A binder to this site on Nocardia PqqD (coenzyme PQQ synthesis protein D) faces a mixed chemical problem. An exposed strand offers backbone hydrogen bonds, a nearby helix carries acidic side chains, and aliphatic and aromatic residues lie on both. The binder here is a nanobody. Every complex below is a computer model, and every outcome is predicted from those models rather than measured.

Target: MTPKQLADISVALQPHAVCRRTTSGLTMLFDRAKGVMYELNESASAIVELLSTDPMPVGQIVDTLCAQFEAPSEEIAADVQVFVDDFLEAGMLKTS

Starting nanobody: QVQLQESGGGLVQAGDSLRLSCTTSGSLSEFRSVGWFRQAPGEEREFGASIRVTGILLYADSVKGRFTISRDNAKNTVYLQMNSLKAEDTAVYYCAAALPGGTVDVEDYDYWGQGTQVTVSS

In silico complex, binder last:
């Protein structure tokens, strides 16, 4: 799937994927089905926080992060795509 | 052919620390996930901790807060720092690497080291 085709797809956290923001501002993501915890980095924390309330199109995730980070938009889009693909395969995200 | 080699196991007392190393024959960036499983006598191999290509860290509930996983991409090495060791941490520790999609299941991991014994006496 190309980055533009992925941009129109909405993603959401699975019900068993529970996020919790720490006092440091980073996010912990818990997989209650498998009994593991994810320690997220700054960009992954930002993505999960956007998804914590509602599904979001991948393109909107990219646009929002471009406003927050100083990296080139193409690099942000690639990082979001890698994250989304990874967490869909891990069963922490779903398409909606 | 990818090869994984563990080191750093041994016999220690409860409360002690150990650091395990896993060196890969290829670049760490080739794998979706590199991490550690452990197998106590008579038990199935269970997930401990992993580091994903993105840098995101995973920990089983049983080791969170005591174990820390890290990597050195220049050395193609993943480390497991094990603190506050308990007798129930006694196991053979296996390094494992997954090319696609792996998280916590043994079946998700494509490459395995030979294992290093960790024994914690009380």
């Amino acid at each position: 799937m190309t980055p533009k085709q992925l941009a129109d797809i909405s993603v959401a956290l699975q019900p068993h994927a529970v996020c919790r923001r720490t006092t440091s501002g980073l996010t912990m993501l818990f997989d209650r089905a498998k009994g593991v915890m994810y320690e997220l980095n700054e960009s992954a924390s930002a993505i999960v926080e956007l998804l914590s309330t509602d599904p979001m199109p991948v393109g909107q995730i990219v646009d929002t992060l471009c406003a927050q980070f100083e990296a080139p938009s193409e690099e942000i889009a690639a990082d979001v795509q890698v994250f989304v693909d990874d967490f869909l395969e891990a069963g922490m995200l779903k398409t909606s | 052919q990818v090869q994984l080699q563990e080191s750093g196991g041994g016999l220690v007392q409860a409360g002690d620390s150990l650091r395990l190393s896993c060196t890969t024959s290829g670049s760490l960036s080739e794998f979706r996930s590199v991490g550690w499983f452990r197998q106590a006598p008579g038990e199935e191999r269970e997930f401990g901790a992993s580091i994903r290509v993105t840098g995101i860290l995973l920990y089983a509930d049983s080791v969170k807060g005591r174990f820390t996983i890290s990597r050195d991409n220049a050395k193609n090495t993943v480390y497991l720092q094990m603190n506050s060791l308990k007798a129930e941490d006694t196991a053979v520790y296996y390094c494992a690497a997954a090319l696609p999609g792996g998280t916590v299941d043994v079946e998700d991991y494509d490459y395995w080291g030979q294992g290093t014994q960790v024994t914690v006496s009380s």

Numbering runs sequentially along each chain, not by an antibody scheme. At the start, the nanobody's Leu57, Tyr59 and Asp61 pair backbone to backbone with target Glu39, Met37 and Gly35, while its Arg32 and Arg52 form salt bridges to the acidic helix. Each mutant is compared with the parent, meaning the best design so far.

## Mutant 1: position 101

Mutating glycine 101 to arginine in CDR3 increases predicted affinity. The glycine backbone hydrogen bonds to target Glu89, whereas arginine packs against that residue. The added side-chain contact plausibly outweighs the loss of packing between binder Ile56 and target Phe83. This mutant becomes the parent.

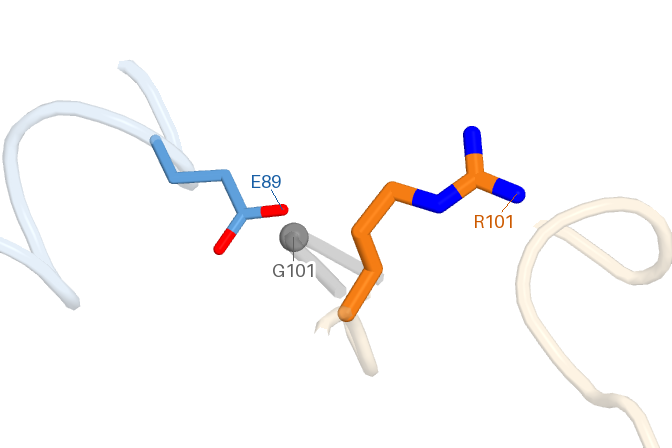
Glycine 101 to arginine beside target Glu89, with the old residue gray, the new one orange and the target blue. Dashes in these pictures mark polar contacts in a single prediction; some don't hold up in repeat predictions, and the text doesn't count them.

## Mutant 2: positions 30, 32 and 57

Together, glutamate 30 to serine, arginine 32 to alanine and leucine 57 to threonine are predicted to destabilize the complex greatly. In CDR1, position 30 has no lasting target contact either way, but Ala32 gives up salt bridges to target Asp86 and Glu89. In CDR2, Thr57 keeps the backbone bond to target Glu39 without leucine's packing. Binder Asp61 also lets go of target Gly35. New packing elsewhere evidently fails to compensate, though the blame cannot be pinned on one mutation.

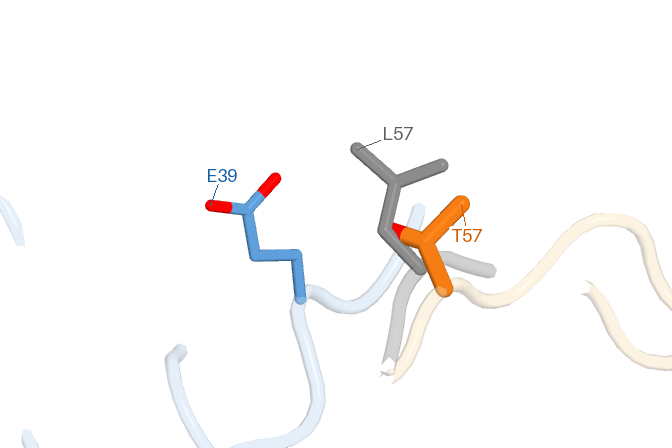
Leucine 57 to threonine, with target Glu39.

## Mutant 3: positions 52, 59 and 105

The combination of arginine 52 to threonine, tyrosine 59 to glutamine and aspartate 105 to lysine scores far below the parent. Thr52 loses the salt bridge and packing with target Asp86. Gln59 holds on to target Met37 but stops packing against Glu39. Lys105 puts a positive charge where aspartate grazed target Lys34. Any of these could contribute.

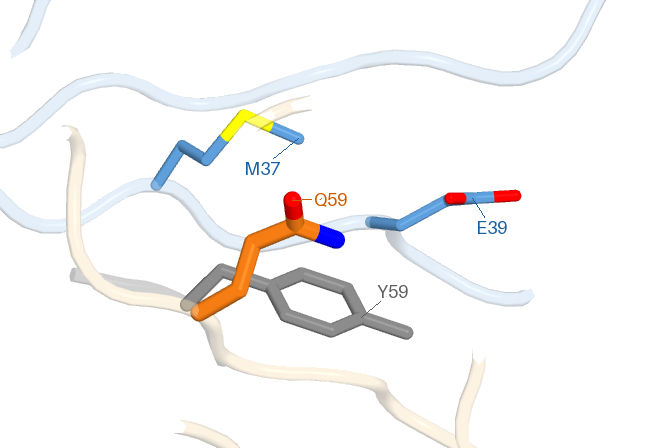
Tyrosine 59 to glutamine, with target Met37 and Glu39.

## Mutant 4: position 104

The predicted effect of valine 104 to tyrosine in CDR3 is strongly negative. Tyrosine keeps valine's contact with target Val36, adds packing against Lys34 and hydrogen bonds to Asp31. These gains do not explain the result; perhaps the large ring is costly to accommodate.

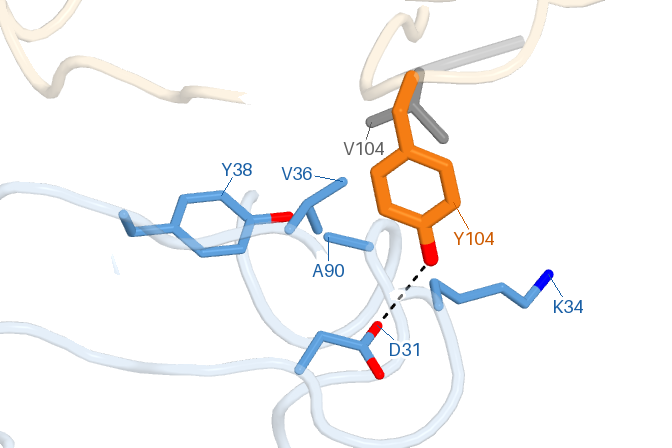
Valine 104 to tyrosine among target Asp31, Lys34, Val36, Tyr38 and Ala90.

## Mutant 5: positions 56, 59 and 105

With isoleucine 56 to valine, tyrosine 59 to arginine and aspartate 105 to glycine, the nanobody is predicted to bind much more weakly. Val56 still meets target Tyr38, Leu40 and Phe87, Arg59 trades packing against target Glu39 for a salt bridge, and Gly105 no longer reaches target Lys34. Reduced nonpolar contact or a more flexible CDR3 might outweigh the new charge pairing, but the effects cannot be separated.

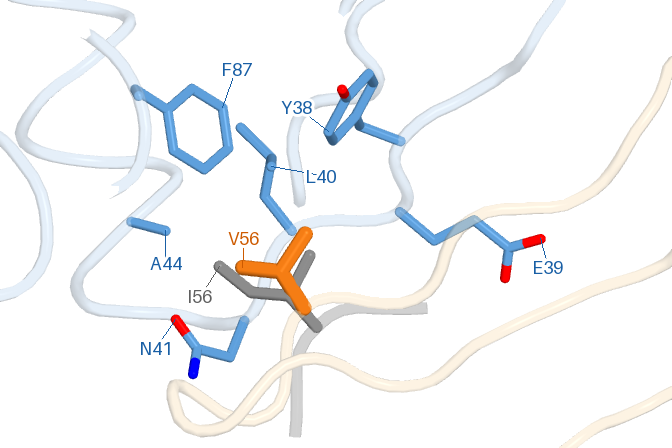
Isoleucine 56 to valine, with target residues including Tyr38, Leu40 and Phe87.

## Mutant 6: position 32

Predicted affinity decreases on mutating arginine 32 to serine. Arginine reaches from CDR1 to form salt bridges with Asp86 and Glu89 on the target helix. Serine, short and neutral, makes no persistent contact, so lost charge pairing is the likely cause.

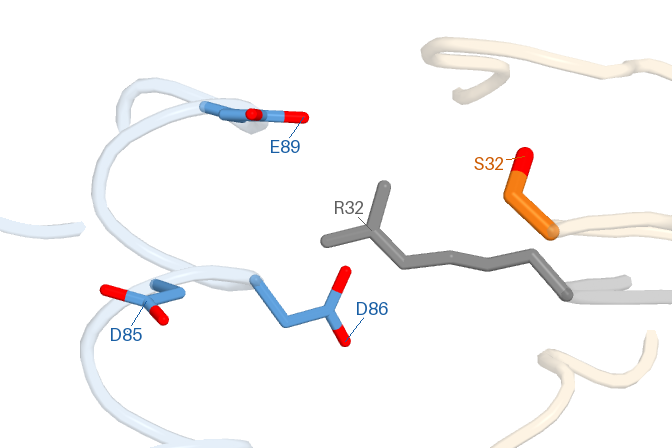
Arginine 32 to serine, with target Asp85, Asp86 and Glu89.

## Mutant 7: position 32

Arginine 32 to alanine, on its own, scores below the parent. The same salt bridges disappear while the other contacts hold. The penalty is smaller than in mutant 2, suggesting that the accompanying mutations there add a cost.

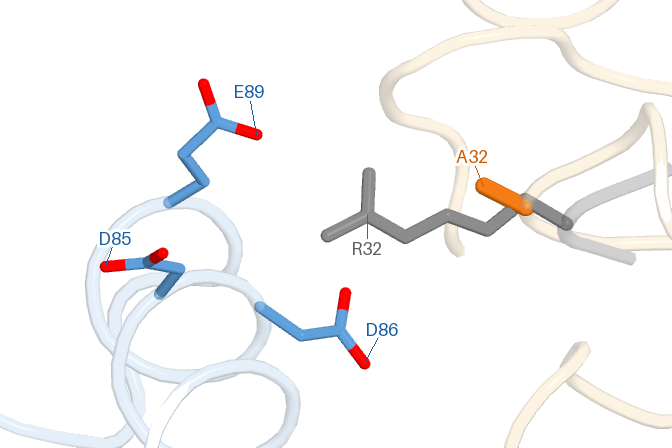
Arginine 32 to alanine, with target Asp85, Asp86 and Glu89.

## Mutant 8: position 101

Changing arginine 101 to threonine is predicted to destabilize the complex. A hydrogen bond replaces the packing against target Glu89, and binder Thr54 loses its backbone hydrogen bond to target Asn41. The new bond may be worth little because water competes for both partners.

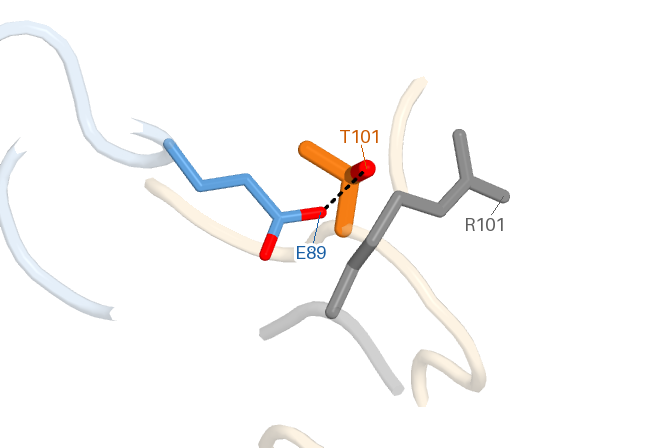
Arginine 101 to threonine, with target Glu89.

## Mutant 9: position 58

Leucine 58 to phenylalanine has a strongly negative predicted effect. Leucine lies against target Tyr38, in the middle of the paired CDR2 strand. The mutant cannot be placed reliably on the target, so its contacts are unknown. One possibility is that a rigid ring crowds the strand pairing.

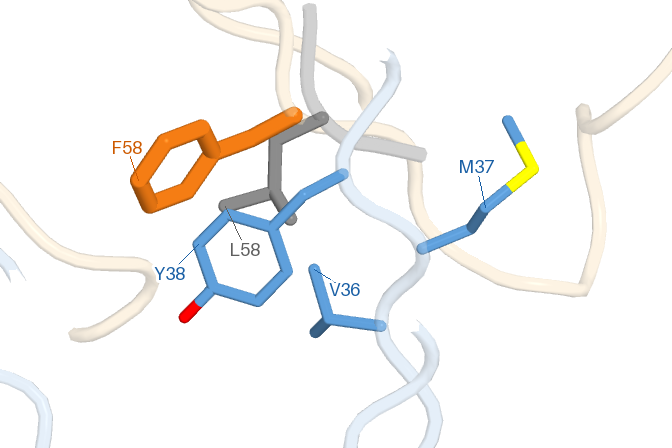
Leucine 58 to phenylalanine, with target Val36, Met37 and Tyr38.

## Mutant 10: position 56

Mutating isoleucine 56 to lysine sharply decreases predicted affinity. Isoleucine nestles among target Tyr38, Leu40 and Phe87, and the mutant yields no trustworthy binding arrangement. The likely problem is the cost of stripping water from a charged amine in such nonpolar surroundings.

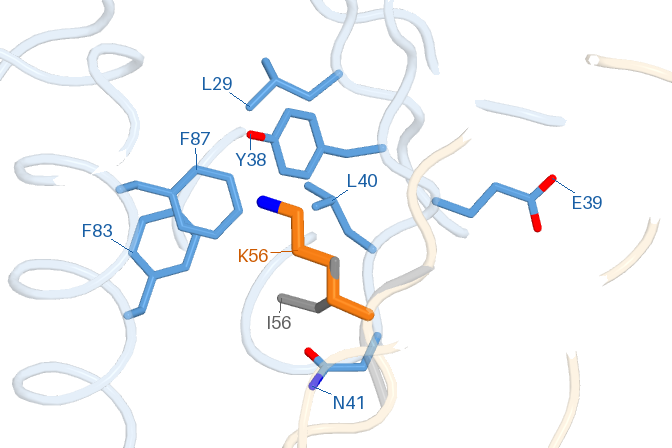
Isoleucine 56 to lysine, overlaid on the parent's pose, with target residues including Tyr38, Leu40, Phe83 and Phe87.

## Mutant 11: position 101

Arginine 101 to valine leaves predicted affinity about the same. Valine packs against target Glu89 as arginine does, whereas glycine and threonine hydrogen bond to it and fare worse. This suggests that packing matters more than charge here. The parent keeps arginine.

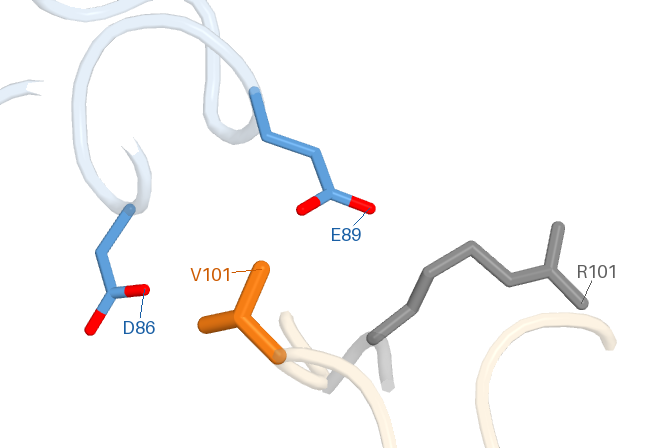
Arginine 101 to valine, with target Asp86 and Glu89.

## Mutant 12: position 32

With arginine 32 to proline, the nanobody is predicted to bind more weakly. Like serine and alanine, proline forfeits the salt bridges to target Asp86 and Glu89. Binder Arg101 picks up packing against target Asp86, apparently too little to make up the difference.

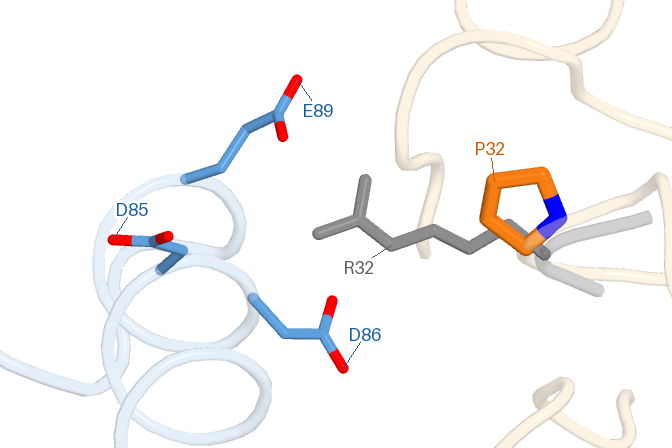
Arginine 32 to proline, with target Asp85, Asp86 and Glu89.

## Mutant 13: position 105

Aspartate 105 to tyrosine in CDR3 scores far below the parent. Aspartate only brushes target Lys34 while tyrosine packs against it, so contacts alone do not account for the drop. The carboxylate may attract the lysine from a distance or help shape the loop.

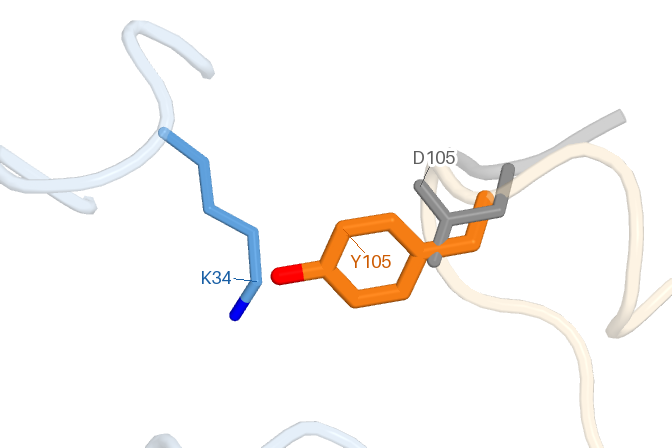
Aspartate 105 to tyrosine, with target Lys34.

## Mutant 14: position 57

Leucine 57 to lysine in CDR2 is predicted to stabilize the complex. Lysine preserves both the backbone bond and the packing with target Glu39. Its positive charge probably suits that acidic neighbor, although no salt bridge appears. Nearby, binder Ile56 shifts its packing from target Tyr38 to Asn41. This is the new parent.

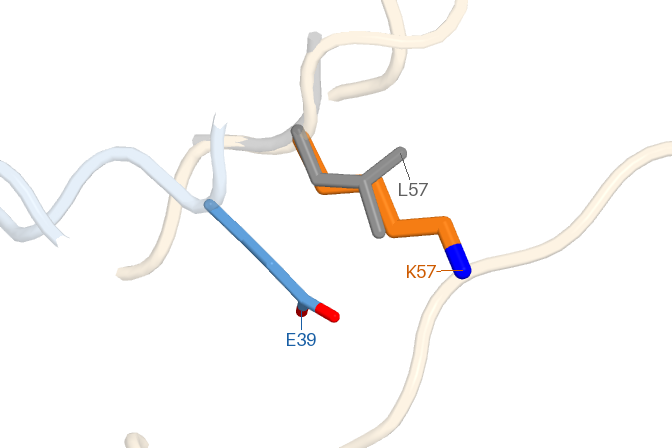
Leucine 57 to lysine, with target Glu39.

## Mutant 15: position 104

The predicted effect of valine 104 to isoleucine is roughly neutral. Isoleucine still touches target Val36 and also reaches Lys34. Binder Leu58 gains contact with target Val36 and Met37, while framework Phe47 loses its contact with Val36. A small aliphatic extension seems tolerable where tyrosine is not, and the parent retains valine.

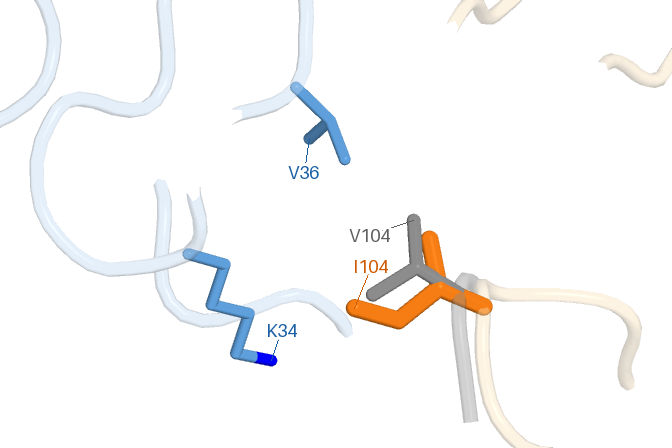
Valine 104 to isoleucine, with target Lys34 and Val36.

## Mutant 16: positions 52, 58 and 102

With arginine 52 to tyrosine, leucine 58 to valine and glycine 102 to proline, the nanobody is predicted to bind more tightly. Tyr52 exchanges a salt bridge with target Asp86 for packing against Phe87. Val58 touches target Val36 as well as Tyr38. Pro102 rests against target Asp86, where glycine had no stable contact, and may stiffen CDR3.

Binder Tyr59 and Val104 lose packing against target Met37 and Val36, respectively. A better overall nonpolar fit could explain the gain, but no single mutation can take the credit. All three are carried forward.

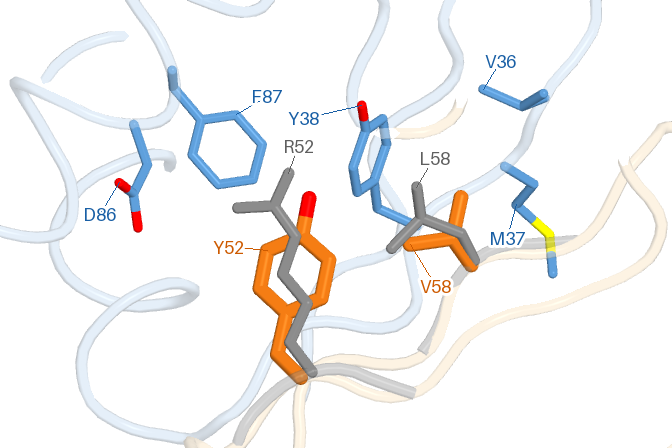
Leucine 58 to valine and arginine 52 to tyrosine, with target Val36, Met37, Tyr38, Asp86 and Phe87.

## The resulting design

Mutant 16 is the best design overall, scoring far above the start with a confidently modeled interface. It carries the new residues Tyr52, Lys57, Val58, Arg101 and Pro102.

Final nanobody: QVQLQESGGGLVQAGDSLRLSCTTSGSLSEFRSVGWFRQAPGEEREFGASIYVTGIKVYADSVKGRFTISRDNAKNTVYLQMNSLKAEDTAVYYCAAALPRPTVDVEDYDYWGQGTQVTVSS

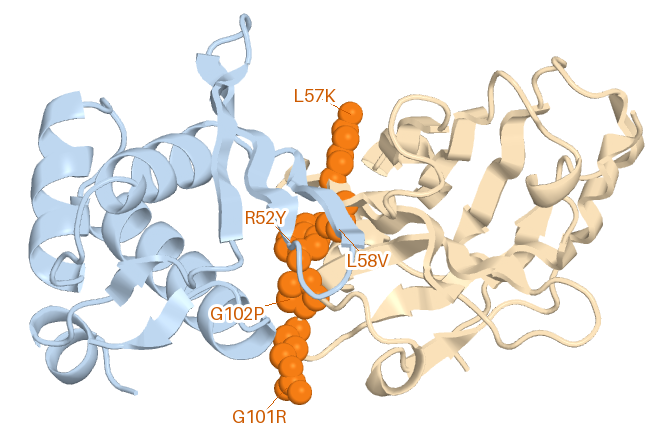
The whole final complex, with the target pale blue, the binder pale orange and side chains that differ from the start as orange spheres.

The predictions favor a binder that pairs its backbone with the target strand through positions 57, 59 and 61, with lysine at 57 beside target Glu39. They favor a hydrophobic residue such as isoleucine at 56, against target Leu40 and Phe87, and modest aliphatic side chains at 58 and 104. Tyr52, Val58 and Pro102 are supported only as a set, and the case for Tyr59 also rests on combined mutations.

Facing the acidic helix, the models prefer arginine at 32 and a side chain at 101 that packs against target Glu89, either arginine or valine. They also prefer aspartate at 105, which forms a salt bridge with target Lys34 in the final complex. The changes they argue against are lysine at 56, small neutral residues at 32, glycine or threonine at 101, and aromatic rings at 58, 104 or 105, even where a ring adds contacts.